Scientist: How does a helical binder cover exposed aromatic rings while also satisfying the arginines and acids around them? That is the problem posed by this site on a NUDIX domain-containing protein from an Armatimonadota bacterium.

The target: MALDLSMRRTNAMKVRVAGIVIKDDRLLLVKHRRRGLSYWAFPGGAVQEFERLPDALTRELREETGLDVEPGRLVYIVETFDSRGQGTHTLNLFYLADVVGEVATAVQNGGGGEHLDVPEFVPLDGLADIELYPEIAEVIKRSTKTGFPIEAQYLGNLWSSDKE

The starting minibinder: MTERERRKERWPDLAPTLRQFREEFIAAGLWSEEHEEVFRRLMDALAKGDPAGLGYMIQLLELLDEAEEAAAFGPNGPRRRRRR

Here is the predicted structure of the unmutated complex.
């Protein structure tokens, strides 16, 4: 009898795509509110079995933000995991993406009334004032000035402890 | 280092909320050794302005959600009634 409970897959790596969408010096982010706490993340989500990475990106961004996007190139590869081997090990694949068509009014109005997970275009020079996960804001800001990499860059584990 | 200092200034209000989660889940019998370990690391990271604090916060939130779900369908848990 194999009672292999899928809930014991602490070693299973999750593959996540995330979109870098910049318009008018603003970065598209999603504000998460859970149990009264807030943090920001890039729009995106888990890649499904047998799903191509750009298709996952388009699907997830439509689901989370209502926007249709055209995926561009993969620019960053980021791992997030606790080196103690607890929790989820995620491989984060960051794609450039461009909005196709008109931006939804709710997203453009962004802001003030965020009650749950709400998409918003956040000014690039305001990124230092938010809790953004993973901590990639400085790389993004620099790349907007000097160009995003032509070949994707592996940035390592950005769980961000300097522990071994 | 400077960013670490900014986090220490922004994060002081989180501790009471996190302690309240701990007290509530302990009282409900839903607080495990794993919760306690993540909580300790989270509180230490917040005090130091360590960027791992955000990761630990997300991890703790996931553990809290899992505990509530298990209580709704687990062997010891009465059904949670409500929601809205």
């Amino acid at each position: 009898m194999a009672l292999d409970l899928s809930m014991r897959r602490t070693n299973a790596m999750k593959v996540r795509v995330a979109g870098i969408v910049i318009k008018d010096d603003r970065l598209l982010l999603v504000k998460h509110r859970r149990r009264g706490l807030s943090y920001w993340a890039f729009p995106g989500g888990a890649v499904q079995e047998f799903e191509r990475l750009p298709d996952a990106l388009t699907r997830e961004l439509r689901e989370e933000t209502g926007l249709d996007v055209e995926p561009g190139r993969l620019v960053y590869i980021v791992e997030t995991f606790d080196s103690r081997g607890q929790g989820t090990h995620t491989l984060n694949l960051f794609y450039l993406a461009d909005v196709v068509g008109e931006v939804a009014t709710a997203v453009q109005n962004g802001g003030g009334g965020e009650h749950l997970d709400v998409p918003e275009f956040v000014p690039l020079d305001g990124l230092a004032d938010i809790e953004l996960y993973p901590e990639i804001a400085e790389v993004i800001k620099r790349s907007t000035k000097t160009g995003f990499p032509i070949e994707a860059q592996y940035l390592g584990n950005l769980w961000s402890s300097d522990k071994e | 280092m400077t960013e670490r200092e900014r986090r220490k200034e922004r994060w002081p209000d989180l501790a009471p909320t996190l302690r309240q989660f701990r007290e509530e889940f302990i009282a409900a019998g839903l607080w495990s050794e794993e919760h306690e370990e993540v909580f300790r690391r989270l509180m230490d990271a917040l005090a130091k302005g360590d960027p791992a604090g955000l990761g630990y916060m997300i991890q703790l939130l996931e553990l809290l959600d899992e505990a509530e779900e298990a209580a709704a369908f687990g062997p010891n848990g009465p059904r949670r009634r409500r929601r809205r």

Colleague: The structures here are models, and every effect on binding is computed from them rather than measured.

Scientist: The first trial mutates the binder's tyrosine 56 to methionine and isoleucine 58 to aspartate. What happens?

Colleague: Predicted affinity decreases sharply. Both sit on helix 3, where Tyr56 lay against target Asp82 and Trp159, and Ile58 against target Tyr39 and Tyr133. No reliable pose emerges. Burying a carboxylate against rings is probably costly, though either mutation could be responsible.

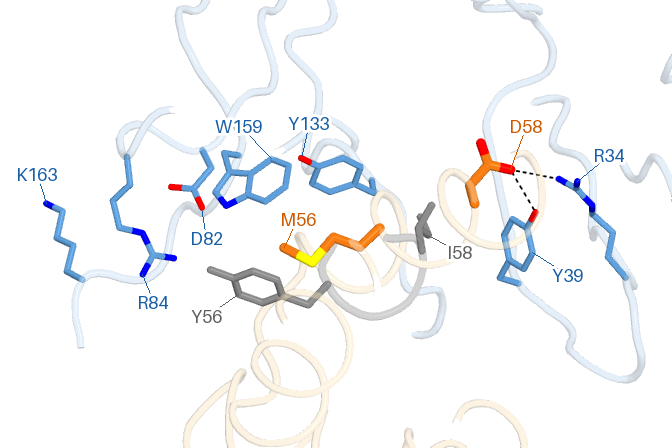
Aspartate 58 and methionine 56 near target Tyr39, Tyr133 and Trp159, with old side chains gray, new ones orange and target residues blue. The close-ups each come from a single predicted structure, whose polar contacts are dashed; only those that persist from model to model count as bonds in the text.

Scientist: What about glutamate 37 to tyrosine with isoleucine 58 to leucine?

Colleague: That comes out behind in the prediction. On helix 2, position 37 trades a salt bridge with target Arg84 for packing against target Gln86. Leu58 keeps isoleucine's partners. The lost charge pair or the altered branching might explain it.

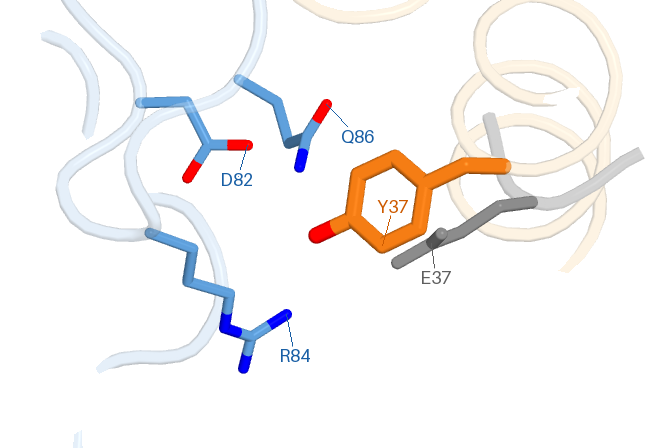
Glutamate 37 to tyrosine, near target Asp82, Arg84 and Gln86.

Scientist: And leucine 64 to valine?

Colleague: It is predicted to bind more weakly. Leu64, on helix 3, rested against target Arg35, which valine seems too short to reach. The binder's Leu61 and Asp65 also lose that arginine, despite gains elsewhere.

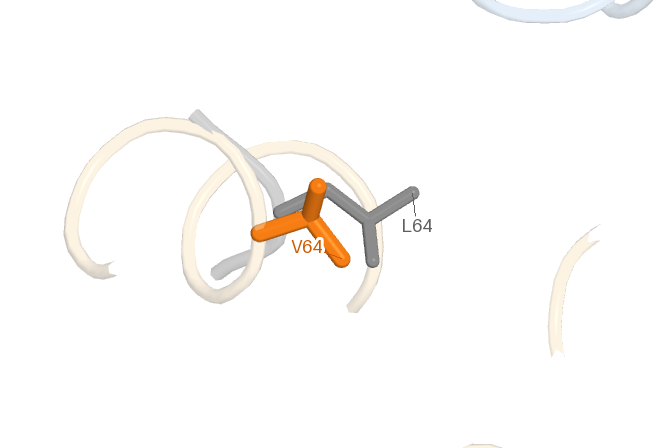
Leucine 64 to valine, with the old binder overlaid on the new pose.

Scientist: How does leucine 54 to lysine fare?

Colleague: Predicted affinity decreases. Leu54, early in helix 3, nestled among target Tyr39, Glu131 and Tyr133. Lysine forms a salt bridge with Glu131 but gives up the packing, and the pose shifts. A charge pair apparently cannot replace that nonpolar fit.

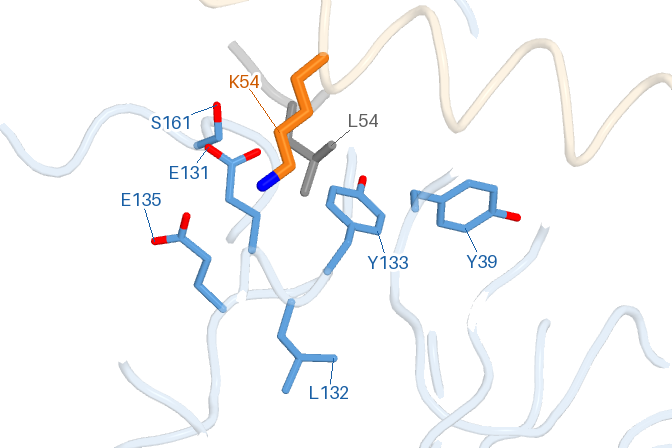
Leucine 54 to lysine, among target Tyr39, Glu131 and Tyr133.

Scientist: Phenylalanine 21 to valine, together with methionine 57 to valine?

Colleague: The pair comes out behind in the prediction. Phe21, on helix 1, covered target Arg35 and Leu37; valine keeps only Arg35. Met57 reached target Leu37 and Tyr39, whereas valine just grazes Leu37. Reduced coverage of that leucine is a plausible cause.

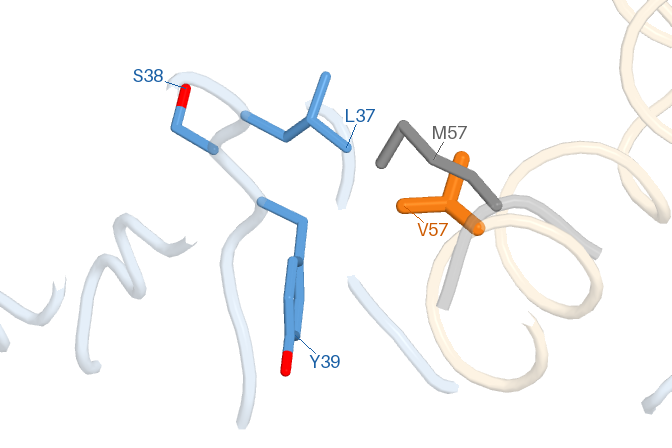
Methionine 57 to valine, beside target Leu37, Ser38 and Tyr39.

Scientist: Next is tyrosine 56 to aspartate with aspartate 65 to serine.

Colleague: This is predicted to bind far more weakly, with no dependable pose. It removes the ring beside target Trp159 and the helix 3 acid that bridged target Arg34 and Arg35. Asp56 might also repel target Asp82.

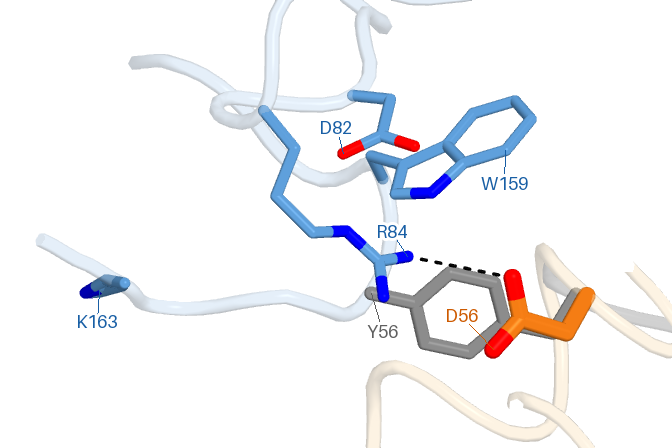
Tyrosine 56 to aspartate, near target Asp82, Arg84 and Trp159.

Scientist: And tyrosine 56 to lysine with aspartate 65 to methionine?

Colleague: Predicted affinity again falls steeply, and the pose is unresolved. Lysine could in principle pair with target Asp82, but the same ring and acid are missing. Their separate contributions remain unknown.

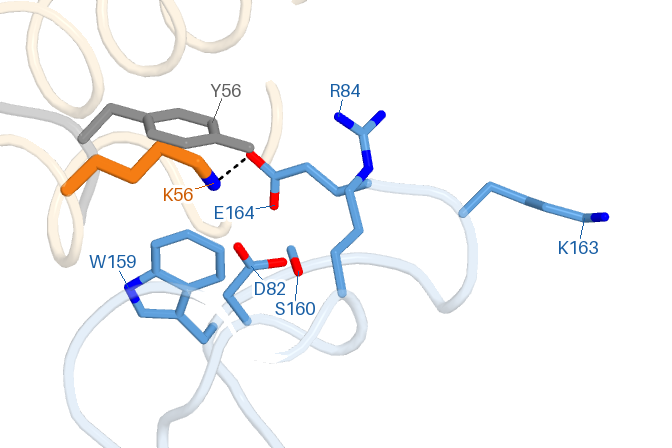
Tyrosine 56 to lysine, near target Asp82, Arg84 and Trp159.

Scientist: What about glycine 55 to proline and glutamate 62 to aspartate?

Colleague: They are predicted to bind more tightly, and this replaces the starting sequence as the working design. Gly55 hardly met target Tyr133 and Trp159, while proline's ring packs against both. Further along helix 3, Asp62 forms a salt bridge with target Arg34, which glutamate only brushed. Either could supply the gain.

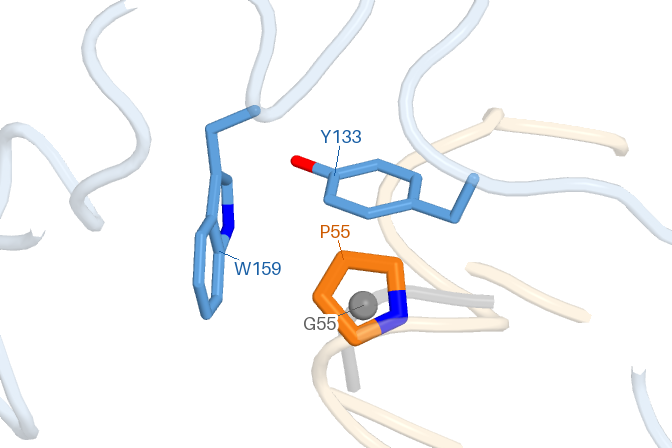
Glycine 55 to proline, beside target Tyr133 and Trp159.

Scientist: Leucine 14 to lysine with arginine 41 to histidine?

Colleague: Predicted affinity is essentially unchanged, so the working design stays. Leu14, on helix 1, skimmed target Leu37. Arg41, on helix 2, engaged target Asp82 and Gln86 but lay against the like-charged Arg84. Neither replacement holds a steady contact, and the pose differs. Relieved repulsion may offset the losses.

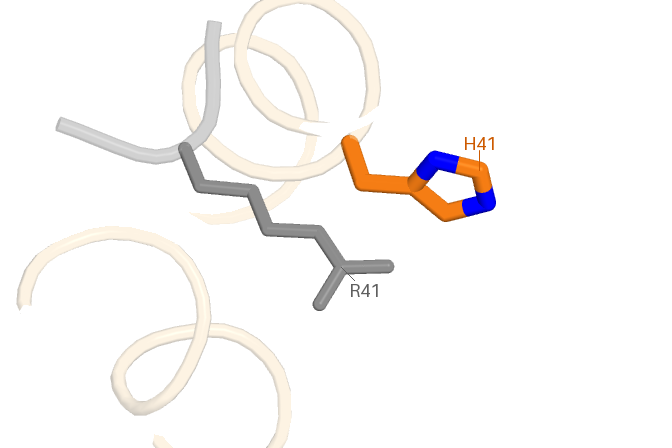
Arginine 41 to histidine, with the old binder overlaid on the new pose.

Scientist: How about leucine 18 to valine and phenylalanine 21 to asparagine?

Colleague: These come out ahead in the prediction and join the working design. Val18 packs against target Leu37, which leucine scarcely reached. Asn21 exchanges the ring's packing for a hydrogen bond to the backbone of target Arg35. Binder Leu14 also settles onto Leu37, though binder Tyr56 loses target Asp82. Perhaps the ring is dispensable when its neighbors cover that leucine.

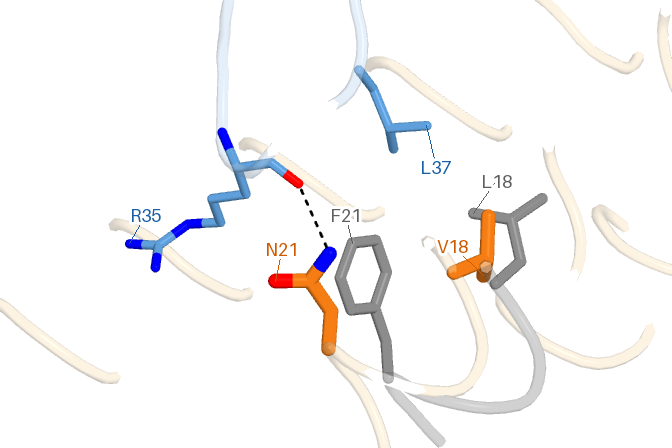
Asparagine 21 and valine 18, beside target Arg35 and Leu37.

Scientist: And glutamine 59 to leucine?

Colleague: Predicted affinity increases, and the working design takes it on. This helix 3 glutamine made only glancing contact with target Gln86, Gly87 and Trp159. Leucine packs against them all, and binder Tyr56 regains its hydrogen bond to target Asp82. A nonpolar side chain probably sits more comfortably against the tryptophan.

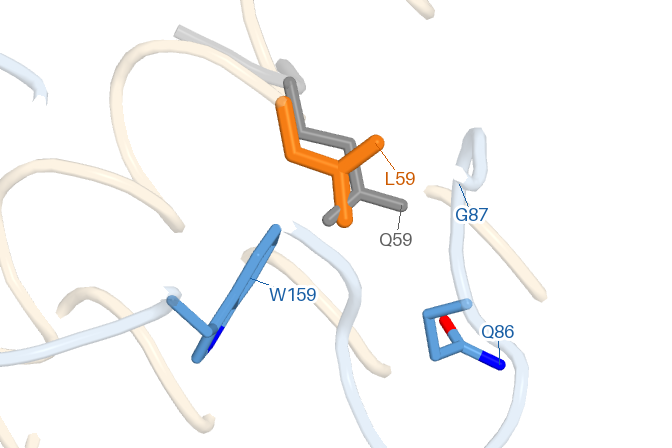
Glutamine 59 to leucine, near target Gln86, Gly87 and Trp159.

Scientist: What does leucine 61 to glutamate do?

Colleague: It comes out far behind in the prediction. Leu61 lay against target Arg34, Arg35 and Leu37. Glutamate keeps some packing and forms a salt bridge with Arg35, but its backbone hydrogen bond to Arg34 disappears, as does binder Asp62's bridge. This spot seems to need a hydrocarbon against the arginines' stems.

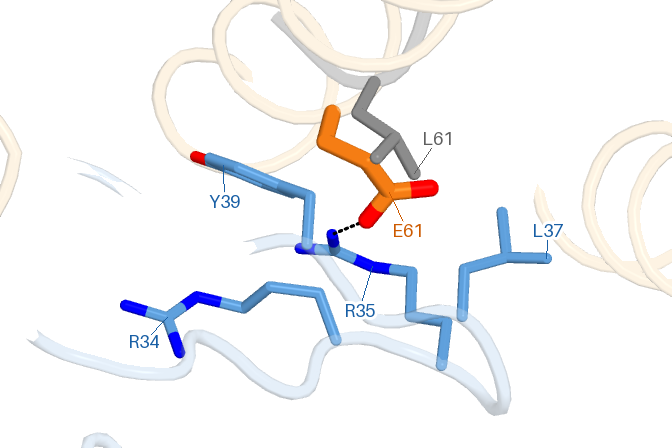
Leucine 61 to glutamate, among target Arg34, Arg35, Leu37 and Tyr39.

Scientist: Tyrosine 56 to phenylalanine, plus methionine 57 to leucine?

Colleague: That is predicted to bind more weakly. Phe56 keeps the packing but lacks the hydroxyl that bonded to target Asp82. Leu57 loses target Tyr39 and only brushes target Leu37, and the pose shifts. Either loss could matter.

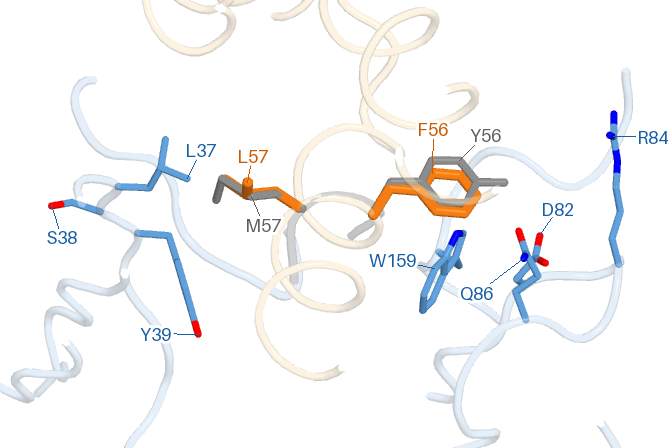
Phenylalanine 56 and leucine 57, near target Leu37, Tyr39, Asp82 and Trp159.

Scientist: And proline 55 to glutamine with aspartate 65 to arginine?

Colleague: Predicted affinity drops greatly. Gln55 retains proline's partners and adds a hydrogen bond to the backbone of target Leu158. Arg65 loses the bridges to target Arg34 and Arg35, and in the shifted pose binder Asp62 loses its bridge too. Charge repulsion is the likelier culprit, though it isn't isolated.

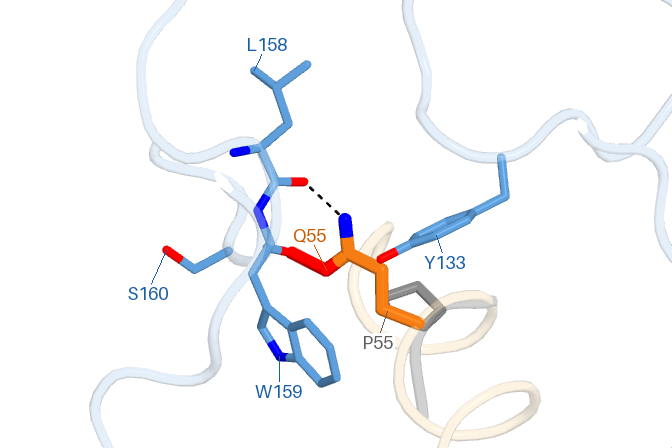
Proline 55 to glutamine, near target Tyr133, Leu158 and Trp159.

Scientist: What about isoleucine 58 to lysine with aspartate 62 to arginine?

Colleague: They are predicted to bind much more weakly. Lys58 keeps target Tyr39 but loses Tyr133, and Arg62 swaps the bridge to target Arg34 for a hydrogen bond to target Thr88. Both bring positive charge near an already basic patch, which probably hurts.

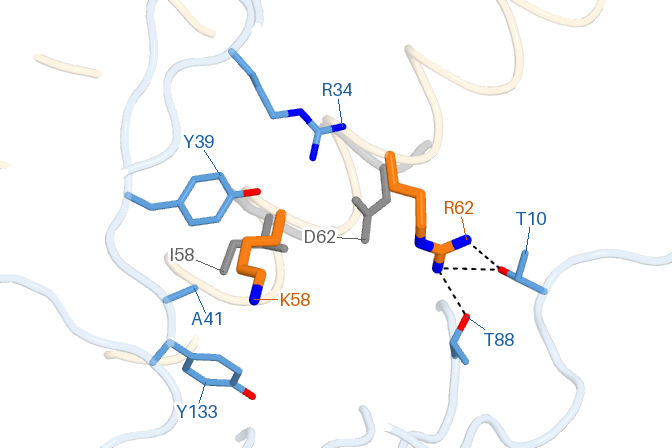
Lysine 58 and arginine 62, near target Arg34, Tyr39, Thr88 and Tyr133.

Scientist: Which design is best overall?

Colleague: The one carrying Val18, Asn21, Pro55, Leu59 and Asp62. It is predicted to bind far more tightly than the start, with a confidently modelled interface.

Its sequence: MTERERRKERWPDLAPTVRQNREEFIAAGLWSEEHEEVFRRLMDALAKGDPAGLPYMILLLDLLDEAEEAAAFGPNGPRRRRRR

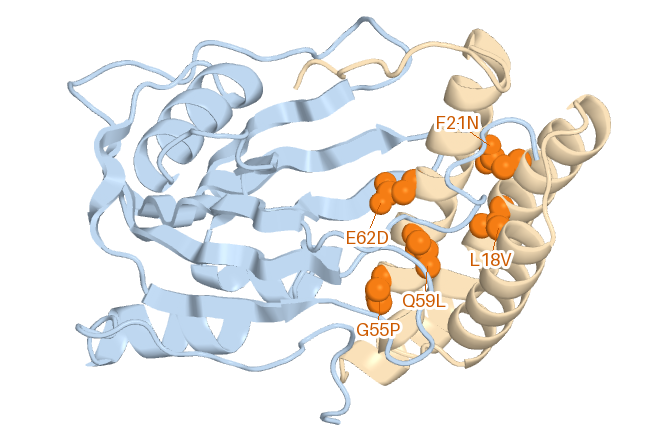
The final complex, with the target pale blue, the binder pale orange and the mutated side chains as orange spheres.

Scientist: So what does this target want from a binder?

Colleague: The predictions favor a largely nonpolar face on helix 3. Binder Leu54 and Ile58 cover target Tyr39 and Tyr133, with Met57 reaching Leu37, while binder Pro55, Tyr56 and Leu59 surround target Trp159. Against the target's Arg34 and Arg35, they favor leucines at 61 and 64, flanked by aspartates at 62 and 65. On helix 1, Val18 and Asn21 together suit the target's Arg35 to Leu37 stretch.

Avoid charging positions 54 and 61, even for a salt bridge, or shortening Leu64. Paired mutations also argue, less conclusively, against replacing Tyr56, Met57 or Ile58, and against turning the acids at 62 and 65 into bases.